The starting design is a 120-residue nanobody that sits against a largely hydrophobic helix near the N-terminus of its target, a putative transcription regulator of the mTERF family from Rosoideae.

Target sequence: MEFDPSSATFMKALYVISVTDTLKWEQKMKFYSKWGWTEDDVLLAFRRSPLFMSFSEKIISSKMDFYVNTMGCQPSDVVGCPDVLTYSLEKRIIPRCSVIRLLQLEGLIAKEDVSILTILQKSEKWFLERFVIKYQEQVPELLTSYKEKISLAKIGLGLDERGGVKQV

Starting nanobody: QVQLQESGGGLVQPGGSLRLSCAASGSKFPFDVMGWYRQDPGKGRELVALITSGGLKFYAGSVKGRFTISRDNAKNTVYLEMSSLKPEDTAVYYCNAILFEGPDNYSSFWGQGTQVTVSS

This is the structural model for those sequences.
């Protein structure tokens, strides 16, 4: 594993290595193969953004499942921007993705106009202005629901697969 | 305060061996990463080898298979066993120790260096 020793990325890689023992490192390399990442993919993602390797397999599985099975991303798309695995599922990933899905279902933005992985990498201010404040007249509860981190899919769509969950 | 003291440098013939030691004091806990860097005059420091408190080791390609890094966490001491030494291994070797509090919050400490000269 080779790095530029003068870079801030090098120090982040050292941090990840310092909190990971040898057995866990090998297990993580094998874990990502279950999502179709080659060993070279894992090493490339690690060199781009090392911190995702410090998260547990359970946490990473939750995020990958959401990206792939809920949002329709390809696992290989994440190799190019591994920072998206470091964001909070509850505080950043779900809230932002829920806003985007609601706006698409309301016909306010086209599916082709957005990249979820790109949008997740933007600042909170950028996201608020571009997708929350911009559309709050058309969707009045949008700003409040987003700031409280409530799942807009449950509130705005009434699409709950489990019956017995409140429908509006 | 944290102090690092290197020892074990010297003059050796090509193909010879040396063992460097670096003892660290002033920390209640094992350092998260310890390692060795080397420097030619007028150049930046080059990574030689690293070892974590958990025992993960990493080597520069130029020394892999010839150098072995190890550490004693109880003594906060790191070692570099150098074999099959070549003239291009001639440099000042510096010990480094790192304590992390987070990915962007760390302290890095350096020894004063020990000269290794490989020459016939």
């Amino acid at each position: 594993m080779e790095f530029d020793p003068s870079s801030a990325t090098f120090m982040k890689a050292l941090y990840v290595i310092s909190v990971t023992d040898t057995l866990k490192w090998e297990q993580k390399m094998k874990f990502y193969s279950k999502w179709g990442w080659t060993e070279d993919d894992v090493l490339l993602a690690f060199r781009r953004s090392p911190l995702f390797m410090s998260f547990s397999e359970k946490i990473i599985s939750s995020k990958m499942d959401f990206y792939v099975n809920t949002m329709g991303c390809q696992p290989s798309d994440v190799v190019g921007c591994p920072d998206v695995l470091t964001y909070s599922l509850e505080k950043r990933i779900i809230p932002r993705c829920s806003v985007i899905r609601l706006l698409q279902l309301e016909g306010l933005i086209a599916k082709e106009d957005v990249s979820i992985l790109t949008i997740l990498q933007k600042s909170e201010k950028w996201f608020l202005e571009r997708f929350v404040i911009k559309y709050q007249e058309q969707v009045p509860e949008l700003l409040t629901s987003y700031k409280e981190k409530i799942s807009l899919a449950k509130i705005g769509l009434g699409l709950d697969e489990r019956g017995g969950v409140k429908q509006v | 305060q944290v102090q690092l003291q290197e020892s074990g440098g010297g003059l050796v013939q090509p193909g010879g061996s040396l063992r460097l030691s670096c003892a660290a004091s002033g920390s209640k806990f094992p350092f998260d990463v310890m390692g060795w860097y080397r420097q030619d005059p007028g150049k930046g420091r080059e990574l030689v080898a690293l070892i974590t408190s958990g025992g993960l080791k990493f080597y520069a390609g130029s020394v892999k298979g010839r150098f072995t890094i190890s550490r004693d966490n109880a003594k906060n001491t790191v070692y570099l066993e150098m074999s099959s030494l070549k003239p291009e291994d001639t440099a000042v070797y510096y010990c480094n120790a790192i304590l992390f509090e987070g990915p962007d919050n760390y302290s890095s400490f350096w020894g004063q260096g020990t000269q290794v000269t490989v020459s016939s």

Numbering runs sequentially along each chain, not by an antibody scheme. In the binder's CDR3, F100 lies across target M11, L14, Y15 and S18, while I98 and Y106 meet target M11 and P103 rests on target Y15. In CDR2, L50 covers target L14, and T52, L56 and F58 gather around target I17. Framework L47 leans on target F10. All structures and binding outcomes here are computed predictions, untested by experiment.

## Leucine at 100

The mutation F to L at position 100 is predicted to be damaging. The parent's ring spans target M11, L14, Y15 and S18, whereas the variant cannot be placed reliably. Leucine is still hydrophobic, but its short, branched shape probably covers this stretch of helix less well.

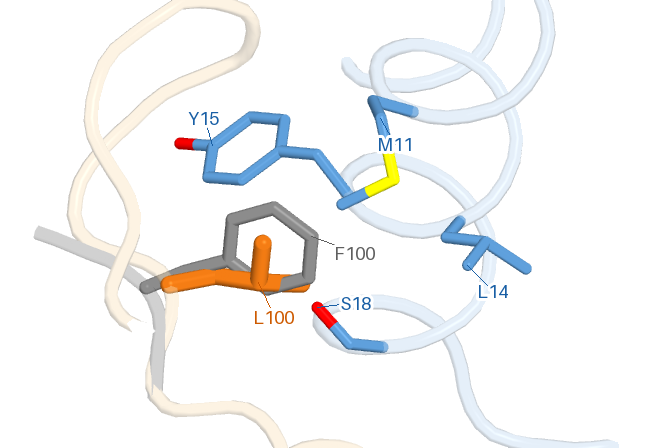
F to L at position 100, laid onto the parent's pose, with the old side chain gray, the new one orange and target M11, L14, Y15 and S18 blue. These views use one predicted model apiece and draw its polar contacts as dashes; the discussion ignores those that don't recur across predictions.

## Alanine at 100

With F to A at position 100, predicted affinity is lower. No dependable pose emerges, and a methyl group would presumably leave bare much of the surface that the ring covers.

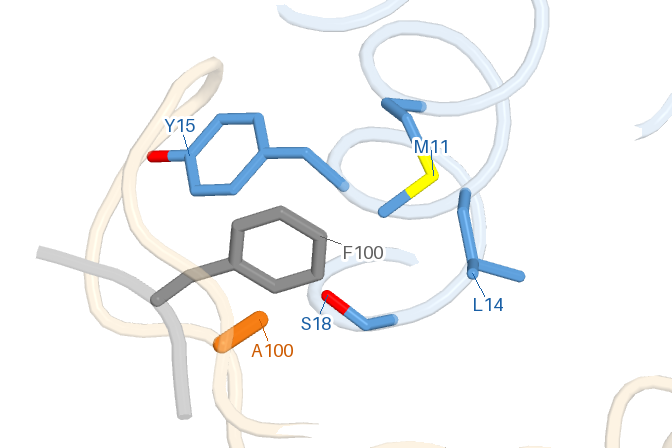
F to A at position 100, beside target M11, L14, Y15 and S18.

## Leucine at 100, arginine at 102

Combining F to L at position 100 with G to R at position 102 is predicted to destabilize the complex. Binder G102 only grazes target Y15 in the parent, and the variant's placement is uncertain. Leucine is already unfavorable alone, so we learn only that arginine does not rescue it.

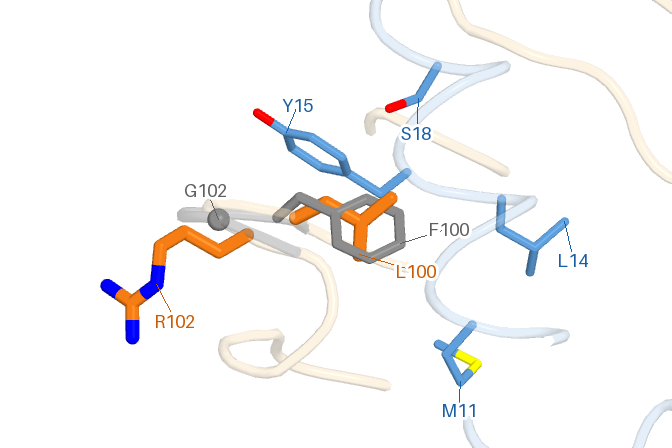
F to L at position 100 and G to R at position 102, laid onto the parent's pose by target M11, L14, Y15 and S18.

## Methionine at 100

The mutation F to M at position 100 is predicted to be tolerated, with no clear gain, so the parent stays. Methionine keeps target L14 and Y15 but gives up M11 and S18. Elsewhere, binder P103 gains target K12 and binder L47 leaves target F10. A long, flexible hydrophobic chain seems to stand in for the ring better than leucine or alanine does.

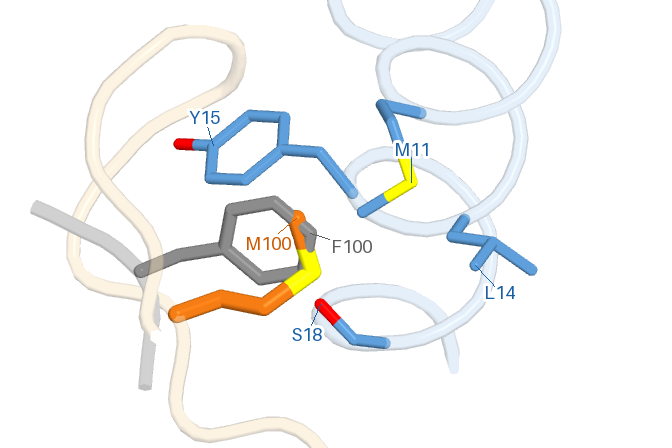
F to M at position 100, with target M11, L14, Y15 and S18.

## Tyrosine at 58, asparagine at 100

This variant pairs F to Y at position 58 with F to N at position 100, and predicted affinity is lower. The parent's rings lie on target I17 and the patch around L14 and Y15, respectively, but the variant has no trustworthy pose. A polar amide on that patch is the likelier problem, though the tyrosine may contribute.

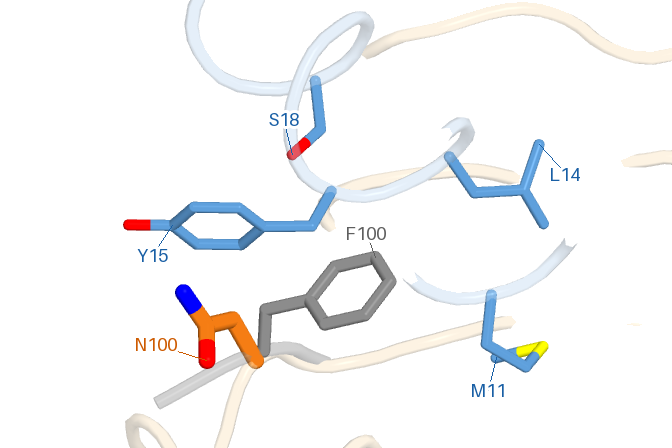
F to N at position 100, laid onto the parent's pose by target M11, L14, Y15 and S18.

## Serine at 32, tryptophan at 58

Together, D to S at position 32 and F to W at position 58 are predicted to be advantageous, and this variant becomes the parent. Serine brushes target S18 as aspartate did, while tryptophan trades packing against target I17 for a glancing touch on M1. Binder L50 also loses target L14, and binder F100 loses target S18. These contacts do not explain the gain, and neither mutation can be credited alone.

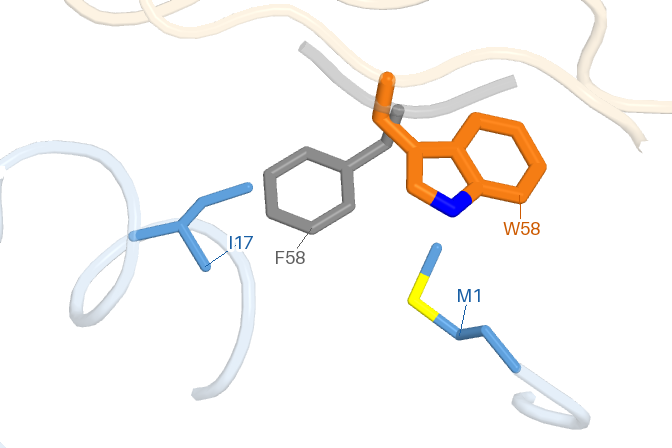
F to W at position 58, with target M1 and I17.

## Glycine at 100, phenylalanine at 103

Introducing F to G at position 100 and P to F at position 103 is predicted to be severely damaging. In the parent, F100 covers target M11, L14 and Y15, and P103 meets target Y15 and L51. The variant finds no convincing pose, suggesting that a ring farther along the loop cannot replace the one removed.

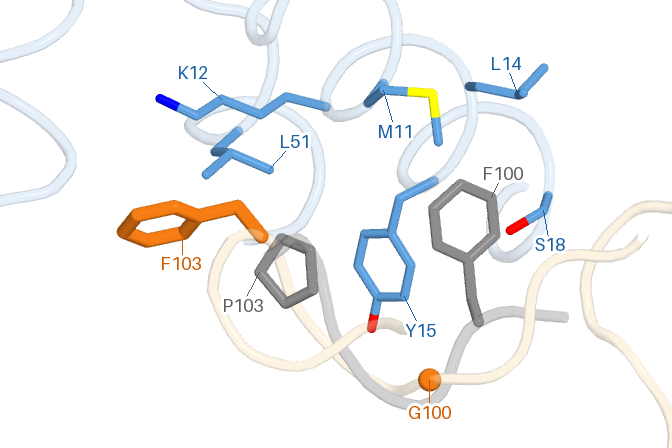
F to G at position 100 and P to F at position 103, with target M11, K12, L14, Y15, S18 and L51.

## Tyrosine at 32, glutamine at 103

With S to Y at position 32 and P to Q at position 103, predicted affinity is much lower. The pose is too uncertain to interpret. Tyrosine might crowd target S18, which serine only skims, or polar glutamine might be a poor partner for target Y15 and L51.

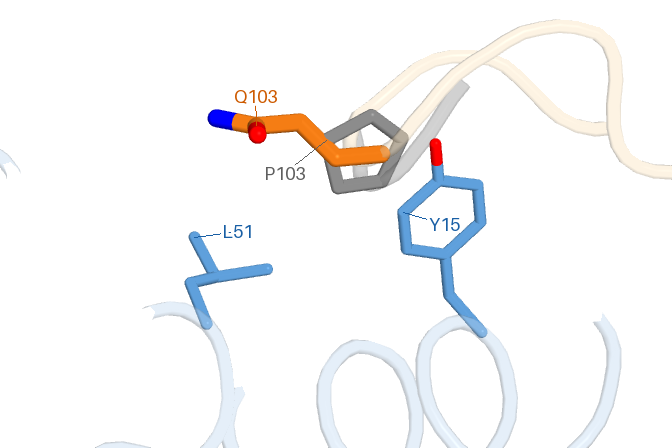
P to Q at position 103, beside target Y15 and L51.

## Isoleucine at 52, tyrosine at 104

The pair T to I at position 52 and D to Y at position 104 leaves predicted affinity about the same and is not carried forward. Isoleucine contacts target I17 and S18 just as threonine does. Binder position 104 exchanges a salt bridge to target K12 for packing against target L51, so that charge pair appears replaceable in this setting.

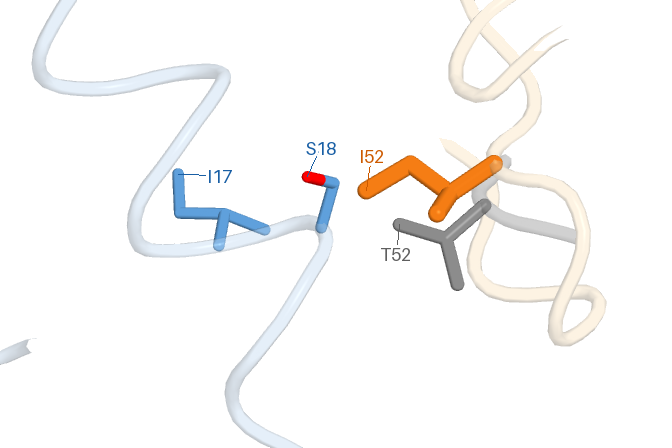
T to I at position 52, with target I17 and S18.

## Serine at 52, isoleucine at 103

Combining T to S at position 52 with P to I at position 103 is predicted to stabilize the complex, and both pass into the parent. Serine keeps target I17 but releases S18, while isoleucine takes over proline's contacts with target Y15 and L51. Binder V33, L47 and L50 gain target S18, P5 and F3, respectively. The benefit may come from this broader settling of the interface, with each mutation's share unknown.

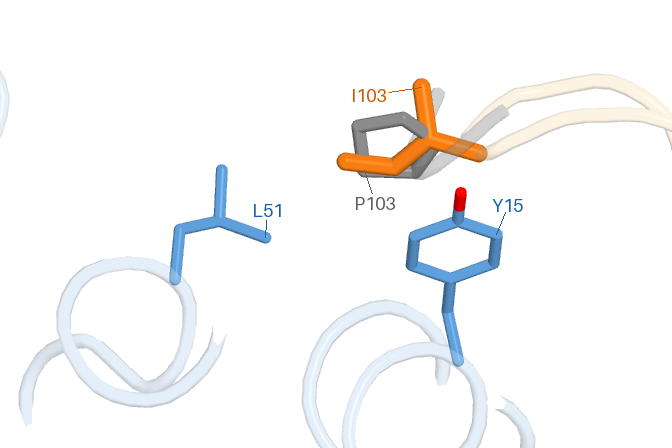
P to I at position 103, with target Y15 and L51.

## Phenylalanine at 56, leucine at 100

Together, L to F at position 56 and F to L at position 100 are predicted to be damaging. The new ring keeps target I17 and W25 and exchanges T22 for T20 and D21. Binder L100 loses target M11 and only skims L14, Y15 and S18. Among other rearrangements, binder S52 gains a hydrogen bond to the target backbone at T20, and W58 loses its own to target M1. The thin packing fits leucine's earlier showing, although F56 is not tested alone.

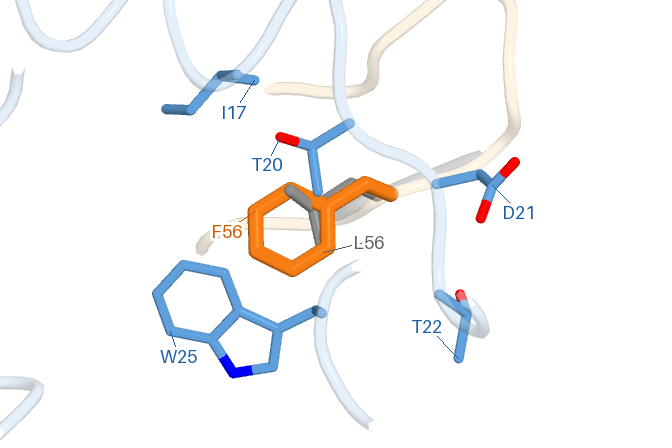
L to F at position 56, with target I17, T20, D21, T22 and W25.

## Aspartate at 50, histidine at 103

The variant with L to D at position 50 and I to H at position 103 is predicted to destabilize the complex greatly. It has no reliable placement. The parent's leucine touches target F3 and L14, and its isoleucine touches target Y15 and L51, so the likely cost is putting charged or polar groups against nonpolar surfaces.

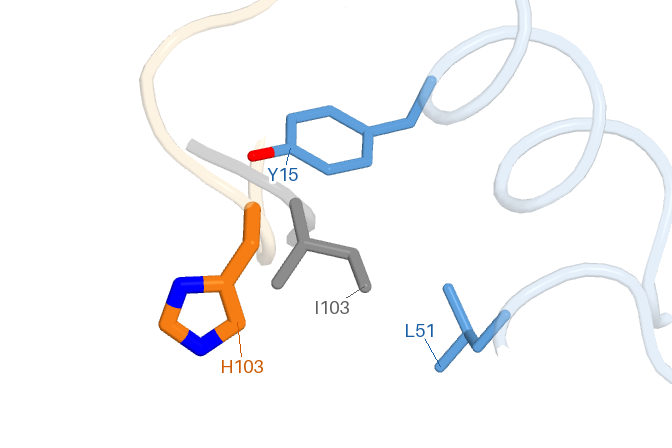
I to H at position 103, laid onto the parent's pose by target Y15 and L51.

## Proline at 50

The mutation L to P at position 50 is predicted to be advantageous and joins the parent. Proline keeps target L14 and lets go of F3. Binder W58 gains packing against target L14 and I17, giving up target E2 and its hydrogen bond to the M1 backbone. Binder S52 now hydrogen-bonds to the backbone of target I17, while V33 loses target S18. The compact, nonpolar proline plausibly makes room for the tryptophan to settle onto the helix.

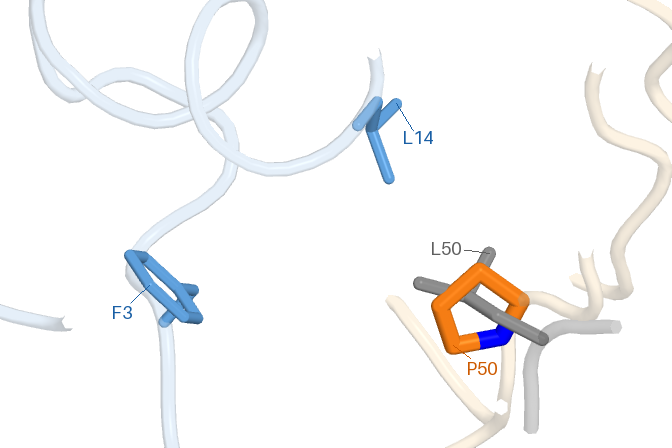
L to P at position 50, with target F3 and L14.

## Glutamine at 54

With G to Q at position 54, predicted affinity is much lower. The parent's glycine lies lightly against target T20, D21 and T22. In the variant the pose shifts, glutamine grazes target S18 and V19, and binder L56 loses target T20, D21 and T22. Glycine's small size or backbone freedom probably lets CDR2 approach this loop.

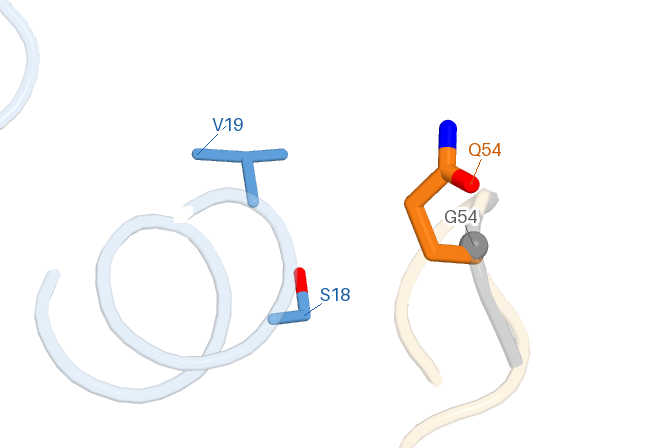
G to Q at position 54, with the parent laid onto the new pose by target S18 and V19.

## Tyrosine at 102, tryptophan at 106

Pairing G to Y at position 102 with Y to W at position 106 is predicted to be highly damaging. The nanobody adopts a different pose: position 102 moves from the edge of target Y15 to F55 and S88, and position 106 from target M11 to A8. The added bulk may not fit the original arrangement, but either mutation could be responsible.

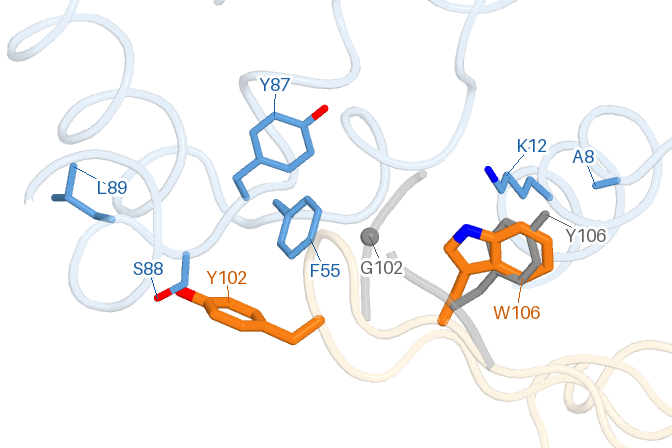
G to Y at position 102 and Y to W at position 106, with the parent laid onto the new pose by target A8, K12, F55, Y87, S88 and L89.

## Lysine at 50

The mutation P to K at position 50 is predicted to destabilize the complex strongly. Lysine retains target L14 and reaches F10, but binder S52 loses its hydrogen bond to target I17, and binder L56 loses target T20. A long, charged side chain in this hydrophobic spot probably costs more than its added packing returns.

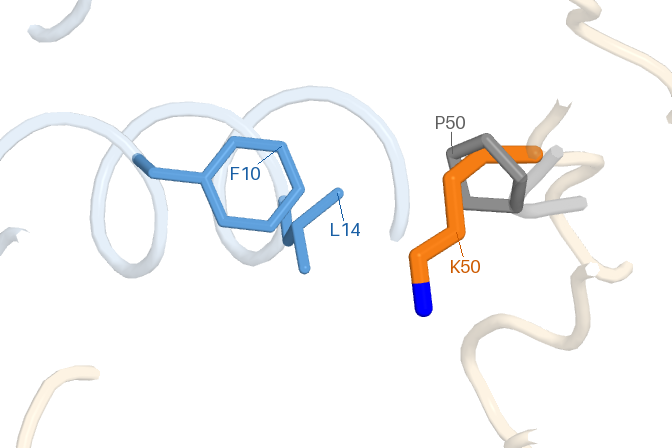
P to K at position 50, with target F10 and L14.

## The resulting design

The best design overall is the variant that introduced P50. It also carries S32, S52, W58 and I103 from earlier parents. Its predicted affinity is much higher than the starting design's, with moderate confidence in the modelled interface.

Final nanobody: QVQLQESGGGLVQPGGSLRLSCAASGSKFPFSVMGWYRQDPGKGRELVAPISSGGLKWYAGSVKGRFTISRDNAKNTVYLEMSSLKPEDTAVYYCNAILFEGIDNYSSFWGQGTQVTVSS

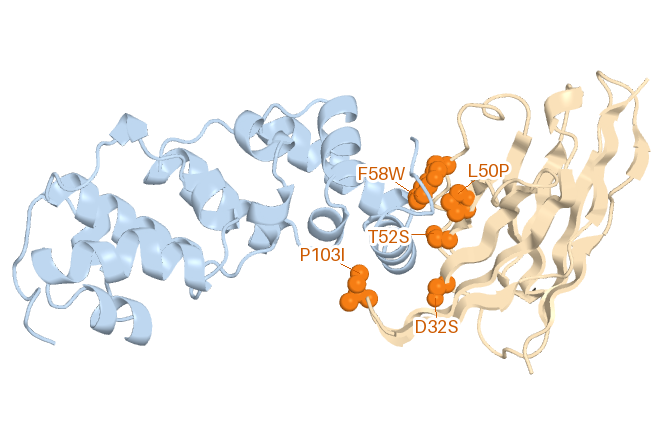
The final complex, with the target pale blue, the binder pale orange and side chains that differ from the start as orange spheres.

The predictions favor hydrophobic coverage of the target helix from F10 to S18. Binder position 100 is central and prefers phenylalanine, with methionine tolerated. Nonpolar I103 extends the cover to target K12, Y15 and L51. Binder I98 and Y106 hold target M11, and framework Y37 and L47 meet target F10.

In CDR2, the favored combination is compact P50 against target L14, a broad W58 ring over L14 and I17, and a small S52 hydrogen-bonded to the target backbone. Keeping G54 appears to let L56 reach the target loop from T20 to T22. The choices at 32, 52, 58 and 103 arrived in pairs, so their individual value is less certain.

The predictions disfavor leucine or alanine at binder position 100, charge at 50 and glutamine at 54. On the weaker evidence of paired mutations, they also argue against polar residues at 100 or 103 and against enlarging 102 and 106 together.